Nanobody designs against a MurR/RpiR family transcriptional regulator

The target was a MurR/RpiR family transcriptional regulator from Mesorhizobium, possibly a single domain of it.

Target sequence: MKSLGLKDKPKSLHEIKTAIAKREVRLSPALEKVARQALERPEIVAFESAAEIANRCSVSTTALTRLARCFGFSTFREMKKVFQDNLRSGSARFATQAPKIVRSVQPG

Starting nanobody, numbered sequentially rather than by an antibody scheme: EVQLVESGGGVVQPGGSLRLSCVASRIISDKSLMAWYRQTPGNQRDWLATIISPTEIFYADSVKGRFTVSRDNAKNTVYLQMNSLRPEDTALYYCRDVDLGYWGQGTLVTVSS

The two are predicted to dock like this:
């Protein structure tokens, strides 16, 4: 399995973002669209269903599983947990608009 | 095992308001991700809002500005204040402990004339 330059799958959104930036993960255009949405609005990945996320990004739910596996997760559920944990520890750390995030608003 | 009990649902006219409550059977962590979802027949549950702390709350686009979540840790209770209700808000409303994956049994909200 192609690693992220690390021994383990990513444990944070920072590690996911870094892997994409350093091209340690190759994403199809469809998967890149999902990854961009995920980094801009992590609450969507954290809390919406796989079906809703797939619909929002115009991909299949199978594509979400493929995205997770590109990063070394076994399931999309595992990836969702990383997003949930990141939001618990502080959204400003990885938000592109941390100072401008209308708190709790992007919905949420 | 944690049980979550929602209450406060009922019948309300369009434009009206309701406040839902979710009481946990035991102390939930201050860092627990508590969320509200709703479900209409034949559809999956839709995420509405998640509260992490008094200042870190996330809302779905469909309810932003109309719904407000709050939490009273002393009572192990999460609230959903719903204002400016519309017929499309008619659904079974669920509370969820996101970290542990527990769901309540739901409380029905019906918005009609």
């Amino acid at each position: 399995m192609k690693s992220l330059g690390l021994k383990d799958k990513p444990k944070s959104l920072h590690e996911i973002k870094t892997a994409i930036a350093k091209r340690e993960v190759r994403l199809s255009p469809a998967l890149e669209k999902v990854a961009r949405q995920a980094l801009e609005r992590p609450e969507i990945v954290a809390f919406e269903s796989a079906a809703e996320i797939a619909n929002r990004c115009s991909v299949s739910t199978t594509a979400l599983t493929r995205l997770a596996r590109c990063f070394g997760f076994s399931t999309f559920r595992e990836m969702k947990k990383v997003f949930q944990d990141n939001l618990r520890s502080g959204s400003a750390r990885f938000a592109t608009q941390a100072p401008k995030i209308v708190r709790s608003v992007q919905p949420g | 095992e944690v049980q979550l009990v929602e209450s406060g649902g009922g019948v309300v006219q369009p434009g009206g308001s309701l406040r839902l409550s979710c009481v946990a059977s035991r102390i939930i962590s201050d860092k627990s991700l508590m969320a509200w979802y709703r479900q209409t027949p034949g559809n999956q549950r839709d995420w509405l809002a998640t509260i992490i702390s008094p200042t870190e709350i996330f809302y779905a686009d469909s309810v932003k500005g109309r719904f407000t979540v709050s939490r009273d840790n002393a009572k192990n209770t999460v609230y959903l204040q719903m204002n400016s209700l519309r017929p499309e808000d008619t659904a079974l409303y669920y509370c969820r402990d996101v970290d542990l994956g527990y769901w309540g049994q739901g409380t029905l909200v019906t918005v009609s004339s």

All structures and binding effects described here were computed, and none was measured.

For the first variant, binder Leu33 to Met in CDR1 and Glu56 to Asn in CDR2, the predicted binding verdict was strongly favorable. The pose shifted, and Met33 lay against the same target residues as the leucine had: Phe47, Gln84 and Arg88. Glu56 had made no lasting contact, whereas the shorter, neutral Asn56 hydrogen-bonded to the backbone of target Leu87. That bond and a more flexible side chain at 33 may both have helped, but neither edit was tested alone. This variant became the baseline.

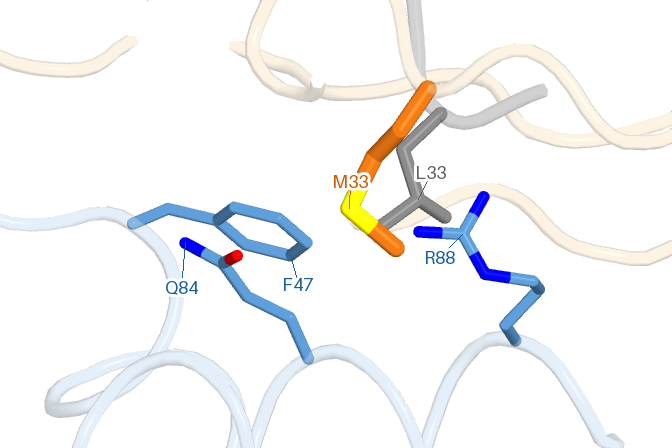
Leu33 to Met beside target Phe47, Gln84 and Arg88, with the old side chain gray, the new one orange and target residues blue. Dashes in these pictures mark polar contacts in a single prediction; the discussion ignores those that don't recur across predictions.

The next variant combined Thr50 to Phe, Ile52 to Leu, Asn56 to Thr and Phe58 to Leu, all in CDR2, and was predicted to be a much poorer binder. It could not be placed reliably on the target. In the baseline, binder Thr50 had rested on target Phe47, Ile52 on Leu87 and Arg88, and Phe58 on Glu43, Phe47 and Leu87. The replacements were largely hydrophobic, suggesting that this surface needed particular shapes as well.

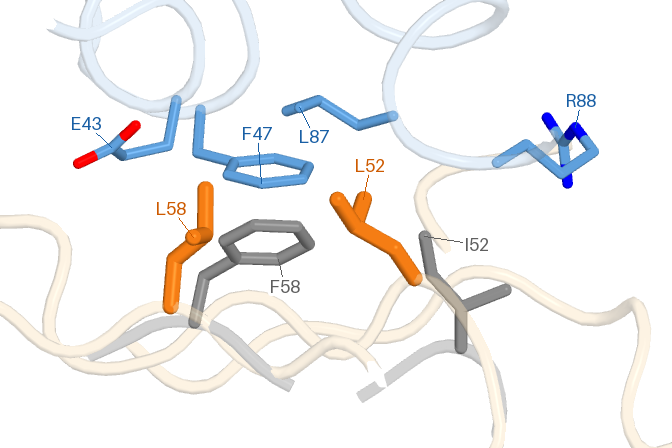
Phe58 to Leu and Ile52 to Leu near target Glu43, Phe47, Leu87 and Arg88, with the variant laid onto the earlier pose.

With Asn56 to Phe and Phe58 to Ile, predicted affinity sank far below the baseline. No dependable binding arrangement emerged. A phenylalanine side chain could not supply the asparagine's hydrogen bond to target Leu87, and isoleucine lacked the broad, flat face of binder Phe58. Either loss could have been responsible.

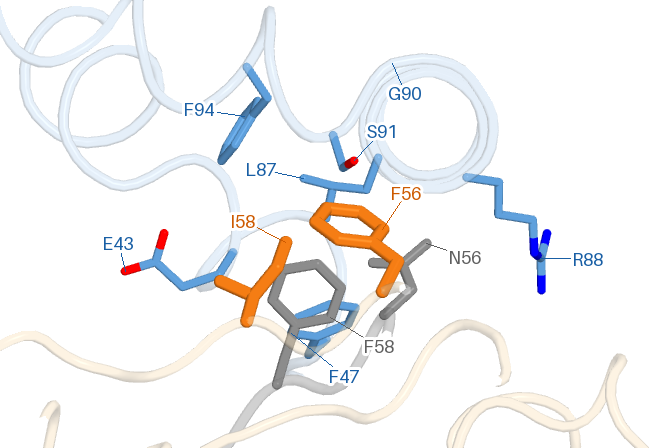
Asn56 to Phe and Phe58 to Ile among target residues including Glu43, Phe47, Leu87 and Gly90.

Lys31 to Arg in CDR1, paired with Phe58 to Asp, was a large regression in predicted binding. The model could not settle on a pose. Binder Lys31 had bonded to target Arg88 through its backbone, which arginine could in principle also do. Asp58 was the likelier problem, since it would put a negative charge beside target Glu43 and the hydrophobic Phe47 and Leu87.

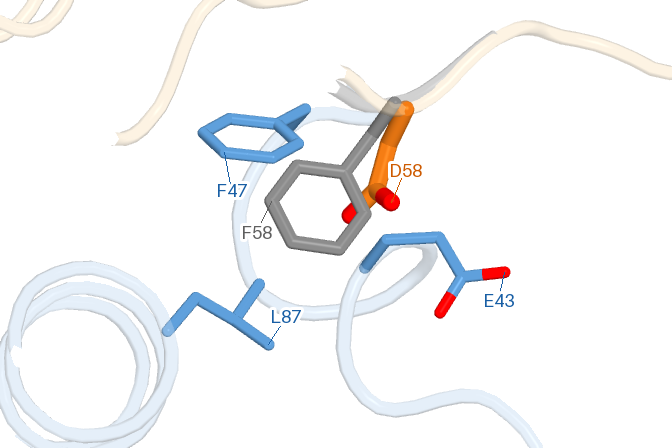
Phe58 to Asp near target Glu43, Phe47 and Leu87, with the variant laid onto the earlier pose.

Under Thr50 to Trp and Asn56 to Phe, modelled binding was far worse. The complex was too uncertain for its contacts to be read. Tryptophan may have been too large for the space where binder Thr50 met target Phe47, and the amide that bonded to target Leu87 was also gone.

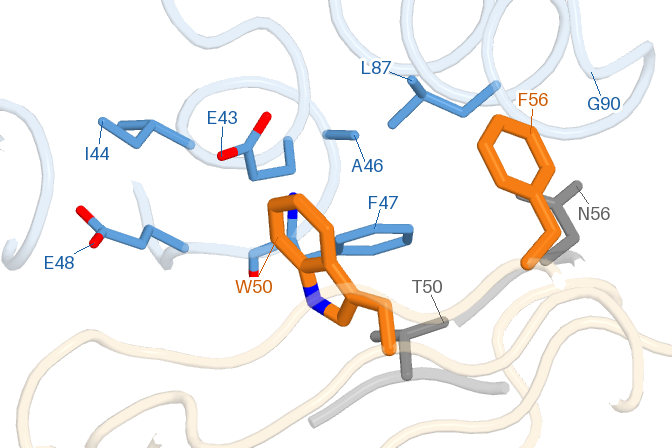
Thr50 to Trp and Asn56 to Phe near target residues including Phe47, Glu48 and Leu87, with the variant laid onto the earlier pose.

For Lys31 to Tyr, Met33 to Ser, Phe58 to Asn and Tyr59 to Trp, the computed verdict was strongly unfavorable. The nanobody adopted a different pose. Its Tyr31 made a backbone hydrogen bond to target Lys17 and lay against Leu39 and Glu40, while Ser33 also bonded to Lys17. Binder Asn58 and Trp59 only grazed target Ile101 and Ser104, respectively. Small polar residues at 33 and 58 had probably removed too much of the hydrophobic grip on target Phe47.

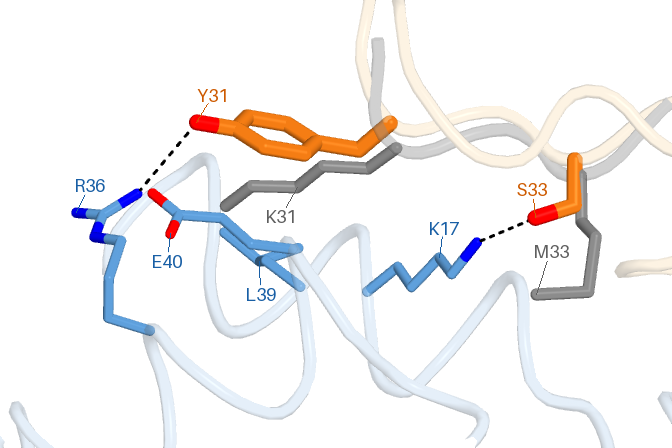
Lys31 to Tyr and Met33 to Ser near target Lys17, Arg36, Leu39 and Glu40, with the old binder laid onto the new pose.

The variant with Lys31 to Ala, Thr50 to Val, Asn56 to Ser and, in CDR3, Asp99 to Gly was predicted to be a badly impaired binder. In a shifted pose, Ala31 kept the backbone bond to target Arg88 and Val50 still met Phe47. However, Ser56 rested on target Ser91 instead of bonding to Leu87, and Gly99 lost the aspartate's salt bridge to Arg88. The backbone hydrogen bond between binder Trp47 and target Glu52 also disappeared. These polar losses plausibly explained the decline.

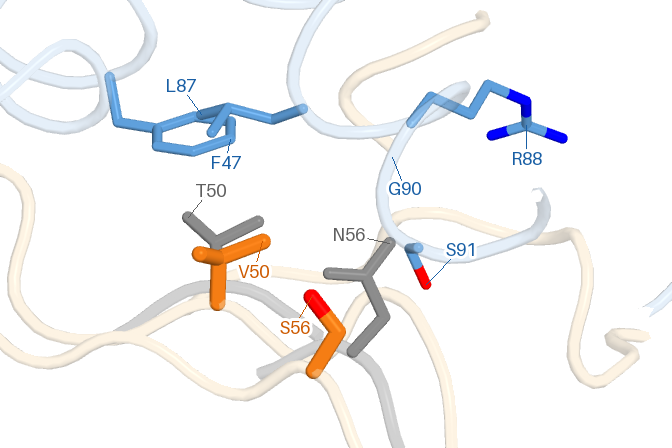
Asn56 to Ser and Thr50 to Val with target Phe47, Leu87, Arg88, Gly90 and Ser91.

With Lys31 to Asp, Ser32 to Tyr, Thr55 to Gly and Asn56 to Arg, predicted affinity stayed about level with the baseline. The pose shifted, but the backbone bond from binder position 31 to target Arg88 survived the charge reversal. Tyr32, replacing a serine with no steady contact, brushed Arg88, and position 55 remained out of contact. Arg56 traded the hydrogen bond for light contact along target Leu87 to Gly90, so that bond appeared dispensable in this combination. The edits were not carried forward.

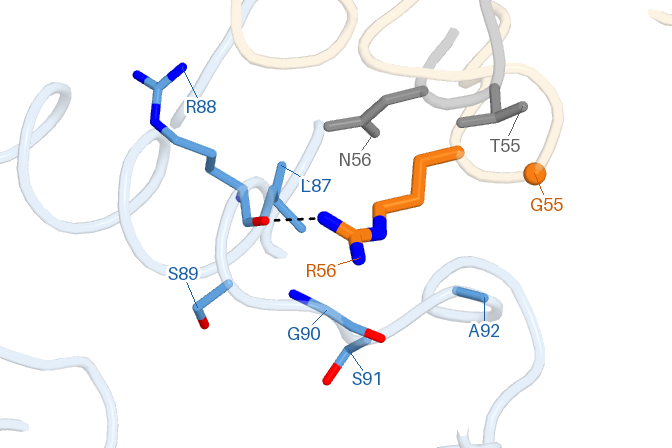
Asn56 to Arg and Thr55 to Gly beside the target stretch from Leu87 to Ala92.

Ser32 to Asn, Thr50 to Val, Asn56 to Asp and Phe58 to Trp together fell far behind the baseline in predicted binding. No trustworthy pose was found. Aspartate lacked the side-chain hydrogen bond donor of binder Asn56, and tryptophan, although aromatic, may have been too bulky for the site between target Glu43, Phe47 and Leu87. The individual effects could not be separated.

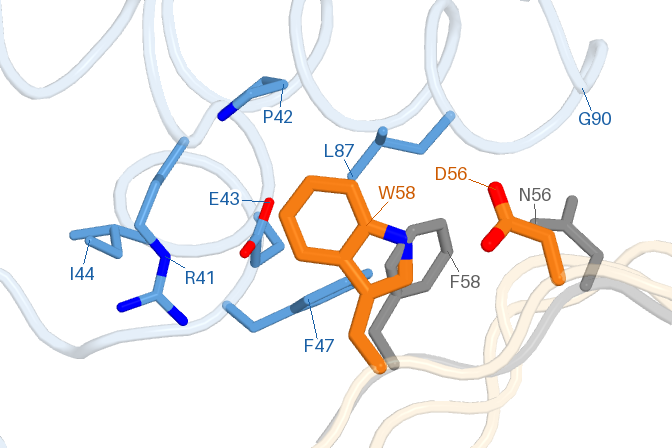
Phe58 to Trp and Asn56 to Asp near target residues including Glu43, Phe47 and Leu87, with the variant laid onto the earlier pose.

Under Ser29 to Ile, Thr55 to Gly, Phe58 to Tyr and Val98 to Ile, modelled binding was better. Binder positions 29 and 55 made no steady contact before or after. Tyr58 preserved the six-membered ring and its contacts with target Glu43, Phe47 and Leu87. Val98 had only skimmed target Phe47 and Gln84, whereas the larger Ile98 sat firmly against Phe47. As the pose shifted, binder Asp99 also came to rest on target Pro99, and binder Leu100 on target Ile101. Closer CDR3 packing was a plausible source of the gain, though no edit was isolated. All four joined Met33 and Asn56 in the new baseline.

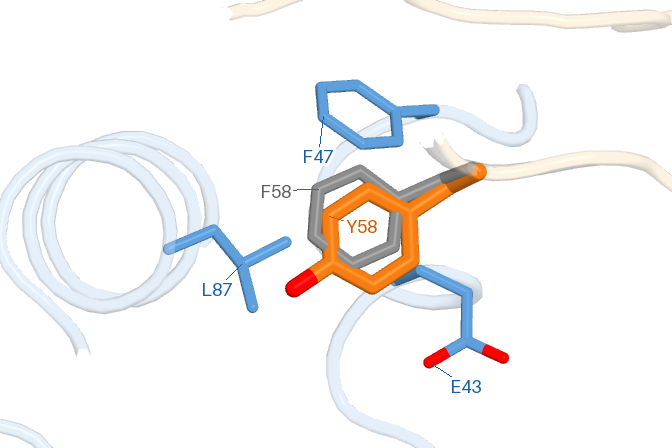
Phe58 to Tyr with target Glu43, Phe47 and Leu87, with the old binder laid onto the new pose.

For Arg26 to Lys, Thr50 to Ala, Ile52 to Phe and Ile98 to Phe, the predicted verdict was heavily unfavorable. Several contacts appeared: the backbones of binder Lys26 and target Val102 bonded, Phe98 reached target Gln84 and Arg88 as well as Phe47, and binder Asp61 formed a salt bridge with target Arg56. Ala50 still touched Phe47. But Phe52 lost the isoleucine's contact with target Leu87, while binder Lys31 lost its bond to Arg88, Met33 its contact with Gln84, and Asp46 its contact with Glu52. The added rings may have crowded out better-fitting neighbors.

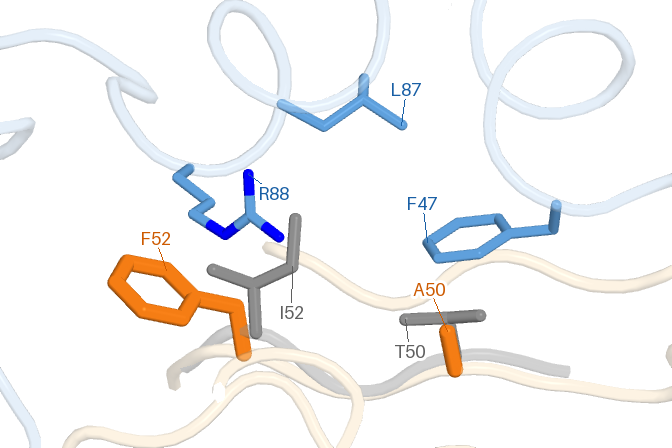
Ile52 to Phe and Thr50 to Ala with target Phe47, Leu87 and Arg88.

The variant with Tyr58 to Gln and Ile98 to Val was predicted to be a much weaker binder. Gln58 kept contact with target Glu43 but left Phe47 and Leu87. Val98 still lay against Phe47, as did binder Ile52 now, while binder Asp46 lost its packing and Trp47 its backbone bond with target Glu52. Since valine had served at 98 in the previous baseline, losing the ring at 58 was the likelier cause.

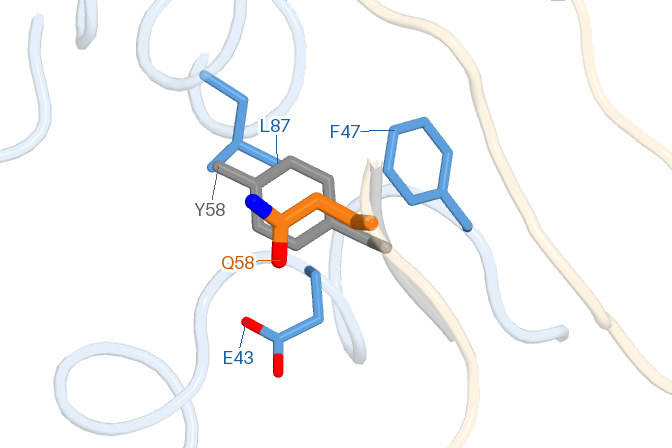
Tyr58 to Gln with target Glu43, Phe47 and Leu87.

With Met33 to Gln and Ile52 to His, expected affinity dropped far below the baseline. The modelling gave no reliable placement. Both edits made hydrophobic binder positions more polar, which probably suited neither target Phe47 and Leu87 nor the aliphatic stem of Arg88.

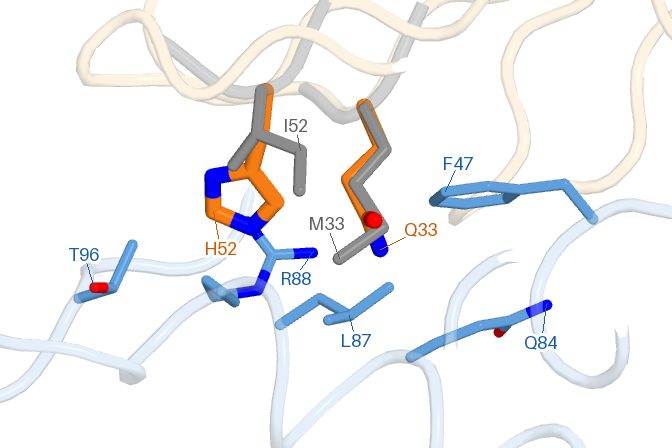
Met33 to Gln and Ile52 to His near target residues including Phe47, Gln84, Leu87 and Arg88, with the variant laid onto the earlier pose.

Ile27 to Pro in CDR1, together with Tyr58 to Arg, was a steep predicted regression. Pro27 gave up faint contacts with target Ile101 and Val102. Arg58 lay against target Glu43 but, despite the opposite charges, showed no salt bridge, and it left Phe47 and Leu87. In the shifted pose binder Ile98 gained target Gln84, but Ile52 lost Arg88, and the hydrogen bonds from Trp47 to Glu52 and Asn56 to Leu87 broke. Charge seemed a poor substitute for the ring, although proline may also have distorted CDR1.

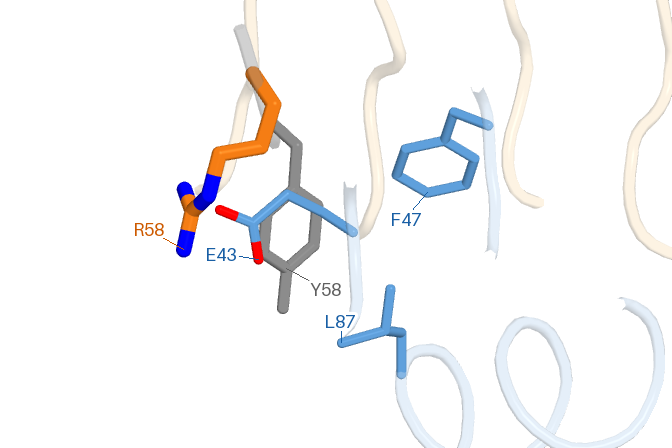
Tyr58 to Arg with target Glu43, Phe47 and Leu87.

Under Arg26 to Phe and Asp99 to Trp, computed binding was much worse. Phe26 lay more closely against target Val102 than the arginine had. Trp99 made a backbone bond to target Lys81 and rested on Asp85, giving up the salt bridge to Arg88 and the contact with Pro99. The pose shifted, separating binder Leu100 from target Ile101 and costing the Asp46 and Trp47 interactions with target Glu52. As with Gly99, the result suggested that the negative charge opposite Arg88 mattered.

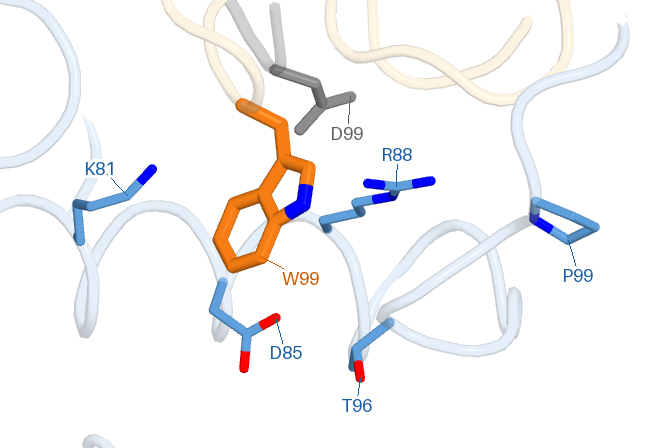
Asp99 to Trp with target Lys81, Asp85, Arg88, Thr96 and Pro99.

For Lys31 to Asp and Leu100 to Asn, the predicted verdict was roughly neutral. Asp31 again preserved the backbone bond to target Arg88. Asn100 lost the leucine's contact with target Ile101, and binder Asp99 came away from target Pro99. Those CDR3 contacts therefore seemed to be worth little, unless Asp31 offset their loss. The baseline was unchanged.

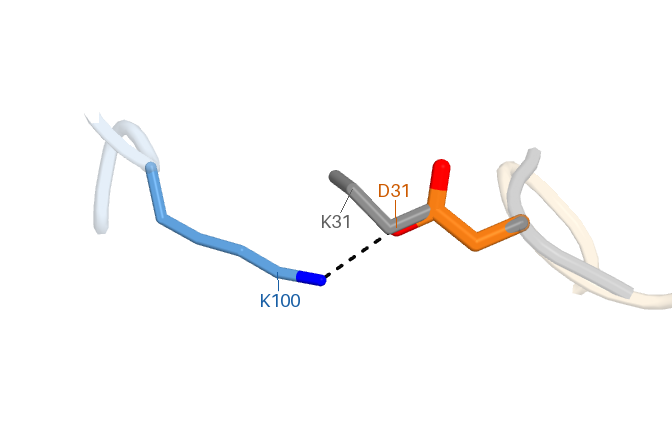
Lys31 to Asp near target Lys100, with the old binder laid onto the new pose.

The variant with Arg26 to Lys, Ile27 to Pro, Ile28 to Lys and Tyr58 to Arg was predicted to be a far poorer binder. Its position on the target remained unresolved. It repeated the Pro27 and Arg58 pairing that had already fared badly, and put a charge where binder Ile28 had lain against the hydrophobic target Val102.

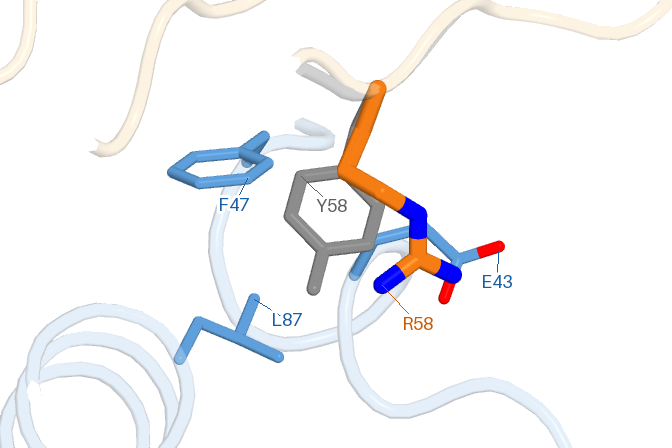
Tyr58 to Arg near target Glu43, Phe47 and Leu87, with the variant laid onto the earlier pose.

The best design overall carried Ser29 to Ile, Leu33 to Met, Thr55 to Gly, Glu56 to Asn, Phe58 to Tyr and Val98 to Ile. It was predicted to bind far better than the start, with a confidently modelled interface.

Final sequence: EVQLVESGGGVVQPGGSLRLSCVASRIIIDKSMMAWYRQTPGNQRDWLATIISPGNIYYADSVKGRFTVSRDNAKNTVYLQMNSLRPEDTALYYCRDIDLGYWGQGTLVTVSS

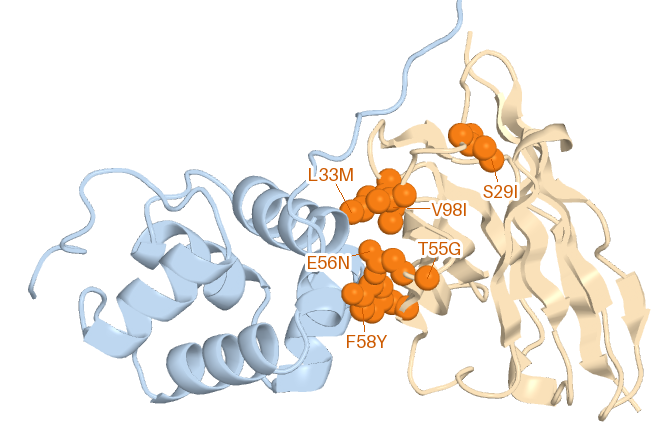
The final complex, with the target pale blue, the binder pale orange and side chains that differ from the start as orange spheres.

The predictions favored a close hydrophobic fit around target Phe47 and Leu87: methionine at binder position 33, a small threonine at 50, isoleucine at 52 and 98, and tyrosine or phenylalanine at 58. Every variant with another residue at 58, or any edit at 50 or 52, fared much worse, though always alongside other edits.

Around that core, the predictions favored Asp99 opposite target Arg88 and Asn56 against the backbone of target Leu87, with arginine tolerated at 56 in one combination. Position 31 worked through its backbone and accepted either charge, while Leu100 appeared replaceable. The unedited framework also carried the interface: binder Tyr37 bonded to the backbone of target Phe47, Gln44 bonded to Ser49, Trp47 lay against Glu43, Phe47 and Glu48, and Asp61 formed a salt bridge with Arg41. The changes to avoid, on these predictions, were polar or charged replacements at 33, 52 and 58, extra bulk at 50 and 52, and removal of the acid at 99.